The target is a protein from Sphingomonadales containing a transcriptional coactivator p15 (PC4) C-terminal domain. Its site combines positively charged side chains with exposed aromatic rings, spread over strands and neighboring loops. The binder is an antibody Fv.

Target sequence: MSGLPGFTDAPVWELARFDGRLIAGEREFRGKRFFELRLWAGEHGDKPTQKGVTLPTEQVRALADALQSYADRRDAIAPNVPA

Starting heavy and light chains: VH: EVQLVESGGGLVQPGGSLRLSCAASGFTISDYDMNWVRQAPGKGLEWVGEIRVTNDGDTTHYAESVKGRFTISRDDSKNSLYLQMNSLKTEDTAVYYCARLIIETGLTGYVFHGMDPWGQGTTVTVSS VL: DIVMTQTPLSLSVTPGQPASISCKSSQSLNKGLPNPGFNWVLQKPGQSPQRLIYEASKRASGVPDRFSGSGSGTDFTLKISRVEAEDVGVYYCMQELDLITFGQGTKLEIK

A model of the two together, with the target as the first chain:
Amino acid sequence: MSGLPGFTDAPVWELARFDGRLIAGEREFRGKRFFELRLWAGEHGDKPTQKGVTLPTEQVRALADALQSYADRRDAIAPNVPA
Amino acid sequence: EVQLVESGGGLVQPGGSLRLSCAASGFTISDYDMNWVRQAPGKGLEWVGEIRVTNDGDTTHYAESVKGRFTISRDDSKNSLYLQMNSLKTEDTAVYYCARLIIETGLTGYVFHGMDPWGQGTTVTVSS
Amino acid sequence: DIVMTQTPLSLSVTPGQPASISCKSSQSLNKGLPNPGFNWVLQKPGQSPQRLIYEASKRASGVPDRFSGSGSGTDFTLKISRVEAEDVGVYYCMQELDLITFGQGTKLEIK
Repeated sequence: MSGLPGFTDAPVWELARFDGRLIAGEREFRGKRFFELRLWAGEHGDKPTQKGVTLPTEQVRALADALQSYADRRDAIAPNVPA
Repeated sequence: EVQLVESGGGLVQPGGSLRLSCAASGFTISDYDMNWVRQAPGKGLEWVGEIRVTNDGDTTHYAESVKGRFTISRDDSKNSLYLQMNSLKTEDTAVYYCARLIIETGLTGYVFHGMDPWGQGTTVTVSS
Repeated sequence: DIVMTQTPLSLSVTPGQPASISCKSSQSLNKGLPNPGFNWVLQKPGQSPQRLIYEASKRASGVPDRFSGSGSGTDFTLKISRVEAEDVGVYYCMQELDLITFGQGTKLEIK
């Protein structure tokens, strides 16, 4: 909804969890940009937790390609969707 | 072994100029945010300014008390940090330290390592 | 600017006794970050400042385990479980979240 601290643009992905929101996006601190996947919590959902990882933004393309490849393989061999 | 050595301090009259140098060894100075910190006689530590390594090039920031008079620069070929001090005032009298700020980003998150190392300091006296 | 306020400003301690120093920041040092940009710095008599505690609670290399740091947000504490003669000096808190600011310093002396 409102901007979370440090995001350079709107987050690219979010997943609701029982313990907060898992958010993926680019953030900046002291002029240094990084891509982050991190659980956010707190009364207003605006507190980053210790549960998360970062990677350099120049590595994002490589990870995206790997995840796409994984998803394609998984879809090709996954069991039928349950009714 | 990482080390910082300041030089260039001395006696200067009010209104004068002085350039301090900080030579780094054991690490590449352009990989880190570098800082100048001063300490007036009998007083506490006062941050003077920084040069930050950013994704869009280096940026400099200064304490309000020195903004417009002091300029921080770096010479990567000499692995050295500089402080150009112009329009000096008696209240600029201090020991000047350079220090490396270490902030780590990586797989385990964001870690603030503080300032390490600090140099031994160089003394600037602004007096008539 | 983030203001760092230390208490006490001066401390006289009998050797072997504990010491405690408080530092309060004018705004949270965890803002937008999971770890605080907070440090303790020690300056021994006649020496340059040296890193003591980083990330509020982590001891720098070579710092004895009688030193411990704690806190988050705006309230931070440095404790020395048993003060020794070599612990004399001035202790500064420092924030690195937004520019850099130091506390006023706490001078530790032996009684």

Numbering runs sequentially along each chain. All structures and outcomes here come from prediction, and none has been measured.

At the start, acidic heavy-chain residues pair with target Arg30, Lys32 and Arg33, while both chains surround target Phe29. Each candidate is built on the working design, the best so far.

## Heavy T105L and light E96F

Is the candidate with heavy T105L and light E96F predicted to bind worse than the starting design? No, better.

In CDR-H3, heavy Thr105 only grazes target Thr54, whereas leucine rests against target Phe34 and Pro56. Nearby, the heavy Leu107 backbone gains hydrogen bonds to target Thr54. Light position 96, in CDR-L3, skims target Phe29 and Arg30 either way. Added hydrophobic packing may explain the gain, though neither replacement is tested alone. Both are kept.

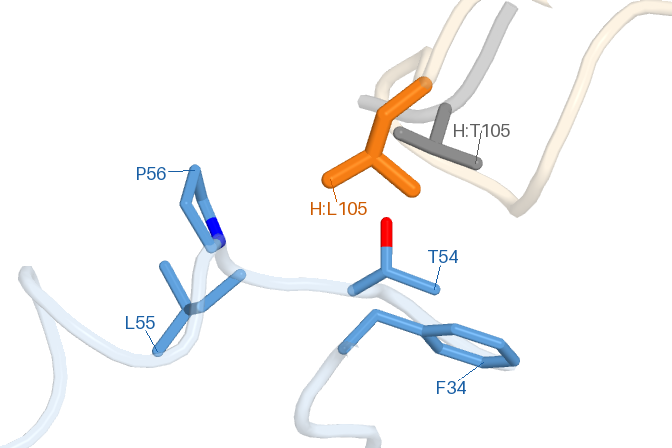
Heavy T105L, with the old side chain gray, the new one orange, and target Phe34, Thr54, Leu55 and Pro56 blue. In every panel, a dashed line is a polar contact in that particular model; only those that persist from model to model count as bonds in the text.

## Light L33I and F96R

Do light L33I and F96R lose or gain predicted affinity? They lose a great deal and are dropped.

In the working design, light Leu33 of CDR-L1 lies against target Phe29, and light Phe96 sits near target Arg30. The candidate cannot be placed reliably, so charge repulsion from arginine and a poor fit of isoleucine are only possibilities.

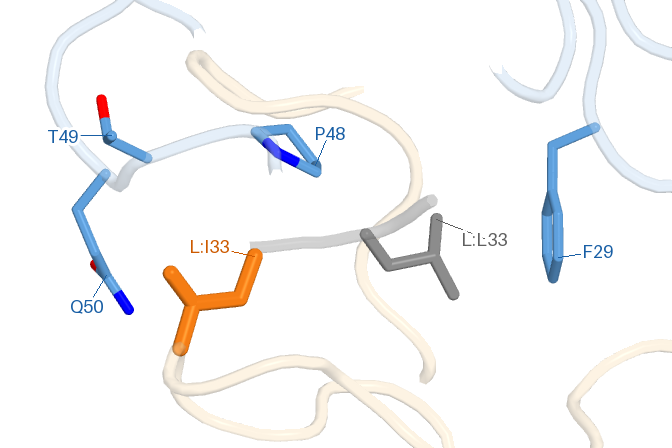
Light L33I, overlaid on the earlier pose, with target Phe29, Pro48, Thr49 and Gln50.

## Heavy N55D

In modelled binding, is heavy N55D an improvement or a regression? Neither; it performs about on par.

This CDR-H2 residue keeps its hydrogen bonds to the backbone of target Gly31 and Arg33, and aspartate adds a salt bridge to that arginine. However, target Lys32 loses its links to heavy Asp33, Val53 and Tyr110, perhaps cancelling the benefit. Asparagine stays.

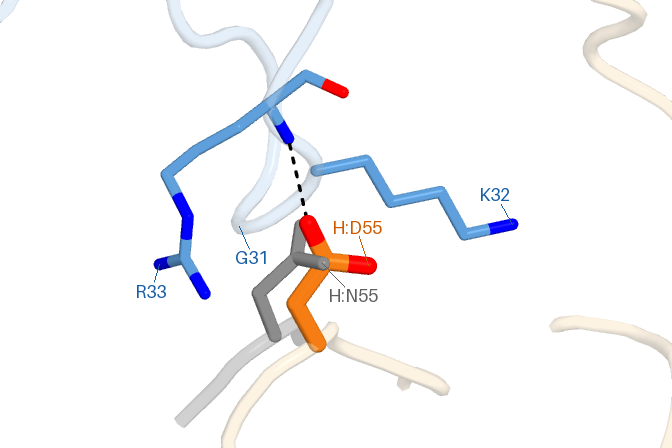
Heavy N55D with target Gly31, Lys32 and Arg33.

## Heavy Y110L

Does heavy Y110L strengthen the predicted hold on the target? Yes, and it joins the working design.

In CDR-H3, tyrosine contacts target Phe29, Lys32 and Phe34. Leucine keeps just the phenylalanines, and light Pro34 regains a contact with target Pro48 seen in the starting design. A smaller, nonpolar side chain seems to suit this aromatic patch better than another ring.

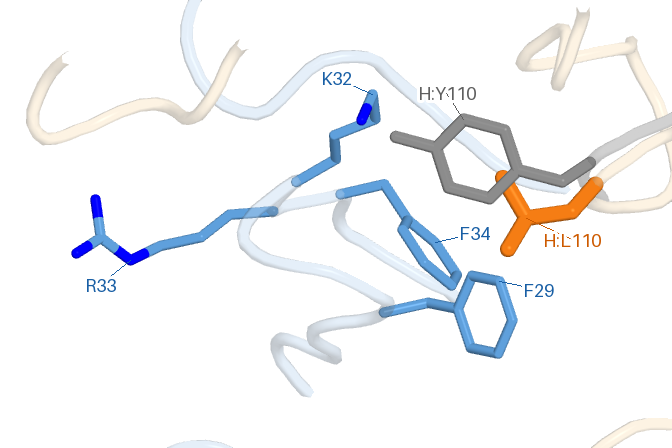
Heavy Y110L with target Phe29, Lys32, Arg33 and Phe34.

## Heavy E50F and G109Y

Is the candidate with heavy E50F and G109Y expected to bind less well than the working design? Yes, far less well, and it is discarded.

Heavy Glu50 of CDR-H2 forms a salt bridge with target Arg30, which phenylalanine cannot do. Heavy Gly109 of CDR-H3 brushes target Arg38 and Thr54, where tyrosine may lack room. No dependable bound structure emerges to test either idea.

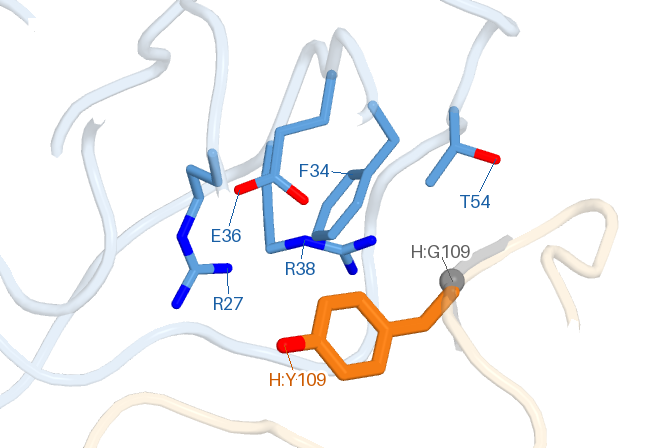
Heavy G109Y with target Arg27, Phe34, Glu36, Arg38 and Thr54.

## Heavy R52Y

Is the heavy R52Y candidate a worse binder in the prediction? Yes, so arginine stays.

Heavy Arg52 of CDR-H2 leans on target Arg30 despite their like charges. Tyrosine keeps that contact and reaches target Gly31, and new backbone hydrogen bonds form elsewhere. But heavy Asp33 and Val53 release target Lys32, and heavy Thr54 leaves target Gly31. These losses may outweigh any relief of repulsion.

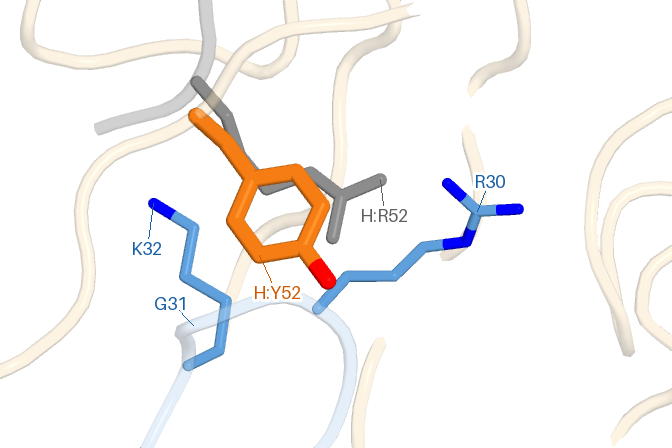
Heavy R52Y with target Arg30, Gly31 and Lys32.

## Heavy L107I and light P34V

Does predicted affinity fall or rise with heavy L107I and light P34V? It stays about level, and neither is kept.

Heavy position 107 binds target Thr54 through its backbone, which isoleucine preserves. In CDR-L1, light Val34 still touches target Pro48 and Gln50 and adds target Arg38, but it and light Asn35 lose their hydrogen bonds to that glutamine. The trade appears even.

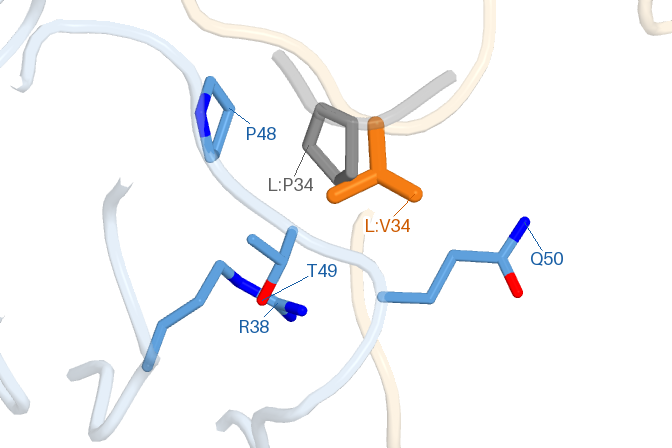
Light P34V with target Arg38, Pro48, Thr49 and Gln50.

## Heavy R52P and D56E

Are heavy R52P and D56E an improvement or a regression in computed binding? A large regression, and both are dropped.

Proline makes no lasting contact where arginine meets target Arg30. Heavy position 56 switches its salt bridge from target Arg33 to Lys32, while heavy Val53, Thr54 and Asn55 lose contacts with target Gly31 or Lys32. Together the replacements probably reshape CDR-H2.

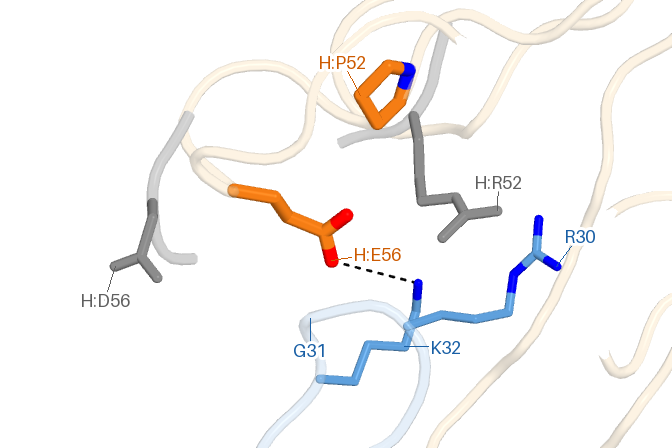
Heavy R52P and D56E with target Arg30, Gly31 and Lys32, the old binder overlaid on the new pose.

## Heavy D33W and V53L

Do heavy D33W and V53L strengthen the modelled grip? No, it becomes much weaker, and the working design stands.

Heavy Asp33 of CDR-H1 forms salt bridges with target Arg30 and Lys32, and the heavy Val53 backbone binds the same lysine. Exchanging the acid for a bulky neutral ring is a plausible cause, but the replacements come together and the candidate's placement is uncertain.

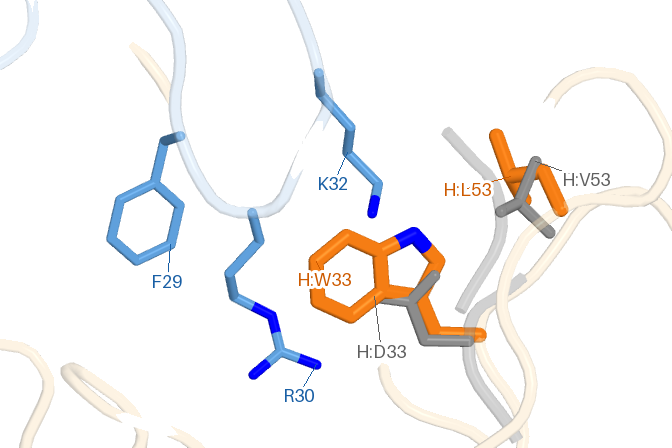
Heavy D33W and V53L, overlaid on the earlier pose, with target Phe29, Arg30 and Lys32.

## Heavy E50S and L110A

Is the candidate with heavy E50S and L110A predicted to bind less well? Yes, far less well, and it is set aside.

Serine lacks the charge that pairs with target Arg30, and alanine lacks leucine's reach toward target Phe29 and Phe34. Either loss could matter, and there is no trustworthy complex to inspect.

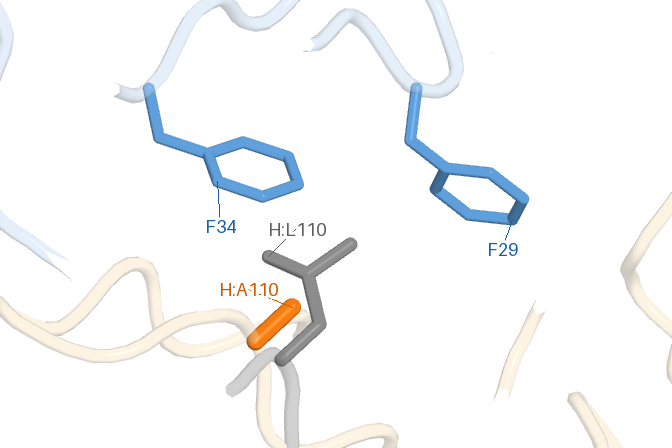
Heavy L110A, overlaid on the earlier pose, with target Phe29 and Phe34.

## Heavy L105V

Is computed binding worse with heavy L105V? Yes, so leucine remains.

Leucine spans target Phe34, Thr54 and Pro56, while the shorter valine misses the threonine. This suggests that reach matters here as well as hydrophobicity.

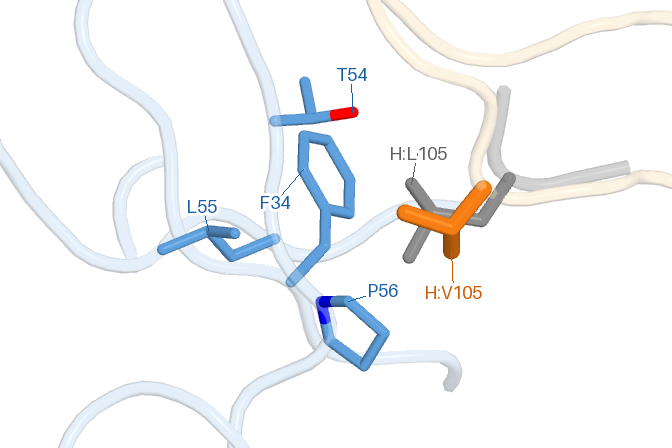
Heavy L105V with target Phe34, Thr54, Leu55 and Pro56.

## Heavy N55E and L110I

Do heavy N55E and L110I lose or gain expected affinity? They lose affinity and are not kept.

Glutamate retains asparagine's hydrogen bonds and adds a salt bridge to target Arg33. Isoleucine, branching nearer the backbone than leucine, keeps target Phe34 but loses Phe29. That lost packing may be responsible, though the pairing leaves it unproven.

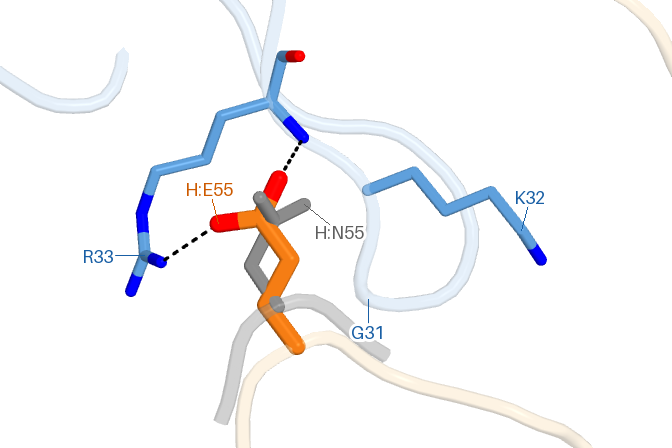
Heavy N55E with target Gly31, Lys32 and Arg33.

## Heavy T54G

For predicted binding, is heavy T54G an improvement or a regression? Neither; it is roughly equal, and threonine stays.

Heavy Thr54 of CDR-H2 sits against target Gly31, which glycine hardly reaches. That contact apparently contributes little.

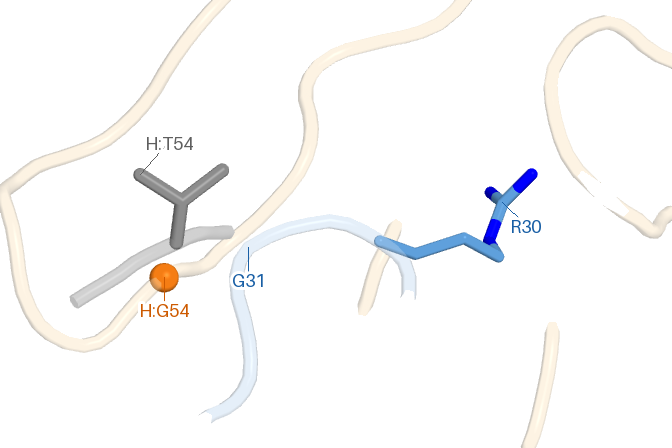
Heavy T54G with target Arg30 and Gly31.

## Heavy L107S

Does heavy L107S strengthen the modelled hold? No, it stays roughly where it is, as does the working design.

Serine keeps the backbone-to-backbone hydrogen bond with target Thr54 but loses another bond to that residue, while light Pro34 picks up target Arg38. The backbone pairing seems to matter more than the side chain.

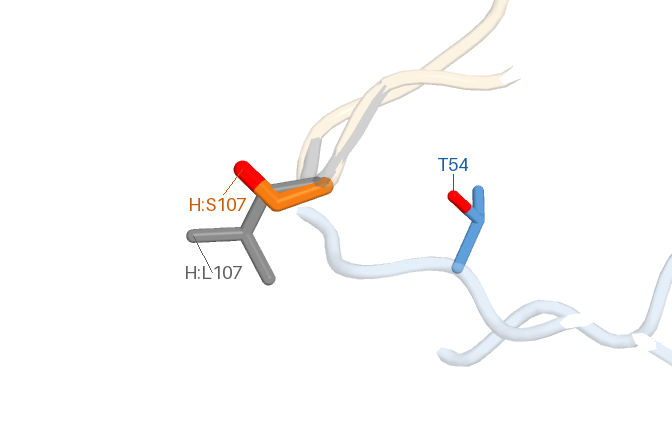
Heavy L107S with target Thr54.

## Heavy L107A and F112L

Is the candidate with heavy L107A and F112L expected to bind less well? No, better, and both replacements are carried forward.

Alanine, like serine, keeps only the backbone pairing with target Thr54. Further along CDR-H3, heavy Leu112 meets target Phe29 as phenylalanine does, and the light Phe96 backbone gains a hydrogen bond to target Arg30. Smaller side chains may let the loops settle, but neither replacement can be credited alone.

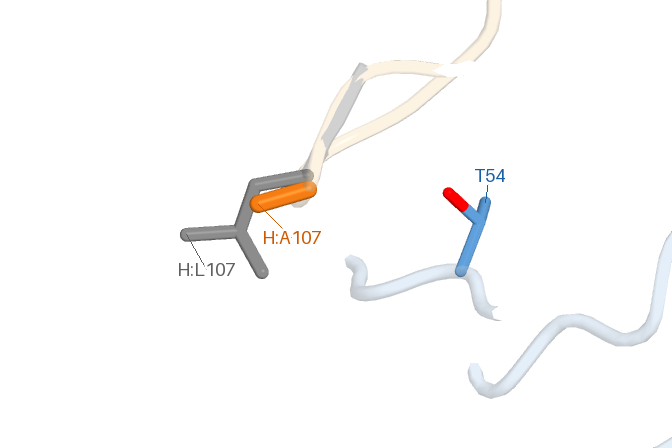
Heavy L107A with target Thr54.

## Heavy L110F and light K31V

Do heavy L110F and light K31V make predicted binding worse? Yes, and both are dropped.

Phenylalanine adds target Lys32 to leucine's contacts, as tyrosine does. In CDR-L1, valine settles against target Pro5, which lysine only skims. Light Phe96 loses its bond to target Arg30. The result fits a preference for leucine over rings at heavy 110, though the light replacement may contribute.

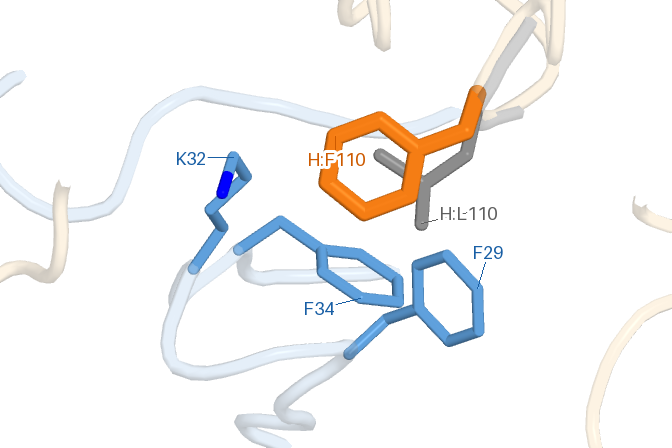
Heavy L110F with target Phe29, Lys32 and Phe34.

## Heavy T54H

Does heavy T54H lose or gain computed affinity? It loses affinity, so threonine is retained.

Histidine gives up the contact with target Gly31 and finds no stable substitute. Since glycine is tolerated, lost contact alone does not explain the result; the larger ring may fit poorly in this loop.

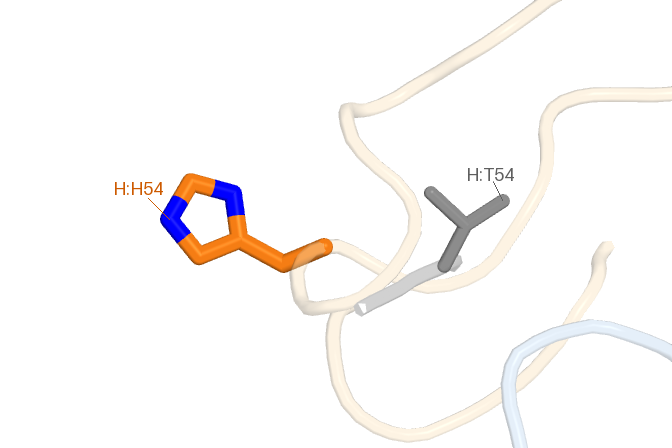
Heavy T54H, with the old binder overlaid on the new pose.

## What the predictions favor

The best design carries heavy T105L, L107A, Y110L and F112L, plus light E96F. It is predicted to bind far better than the start, with a confidently modelled interface.

Its sequence: VH: EVQLVESGGGLVQPGGSLRLSCAASGFTISDYDMNWVRQAPGKGLEWVGEIRVTNDGDTTHYAESVKGRFTISRDDSKNSLYLQMNSLKTEDTAVYYCARLIIELGATGLVLHGMDPWGQGTTVTVSS VL: DIVMTQTPLSLSVTPGQPASISCKSSQSLNKGLPNPGFNWVLQKPGQSPQRLIYEASKRASGVPDRFSGSGSGTDFTLKISRVEAEDVGVYYCMQFLDLITFGQGTKLEIK

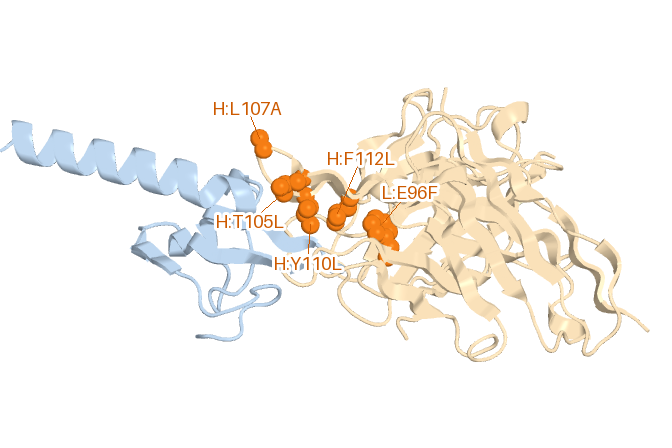
The whole final complex, with the target pale blue, the binder pale orange, and side chains that differ from the start as orange spheres.

The predictions favor acids at heavy 33, 50 and 56 facing target Arg30, Lys32 and Arg33, with heavy Arg52 retained beside them. Every candidate altering one of those acids fares far worse, although each carries a second replacement. An extra acid at heavy 55 brings no gain.

Around target Phe29, Phe34 and Pro56, they favor leucines at heavy 105, 110 and 112 and light 33, with the clearest evidence at heavy 105 and 110. Heavy 107 pairs with target Thr54 through its backbone and accepts varied side chains, while light Phe96 offers its backbone to target Arg30.

They argue against shortening heavy Leu105, placing rings at heavy 54 or 110, and disturbing how CDR-H2 meets target Gly31 and Lys32.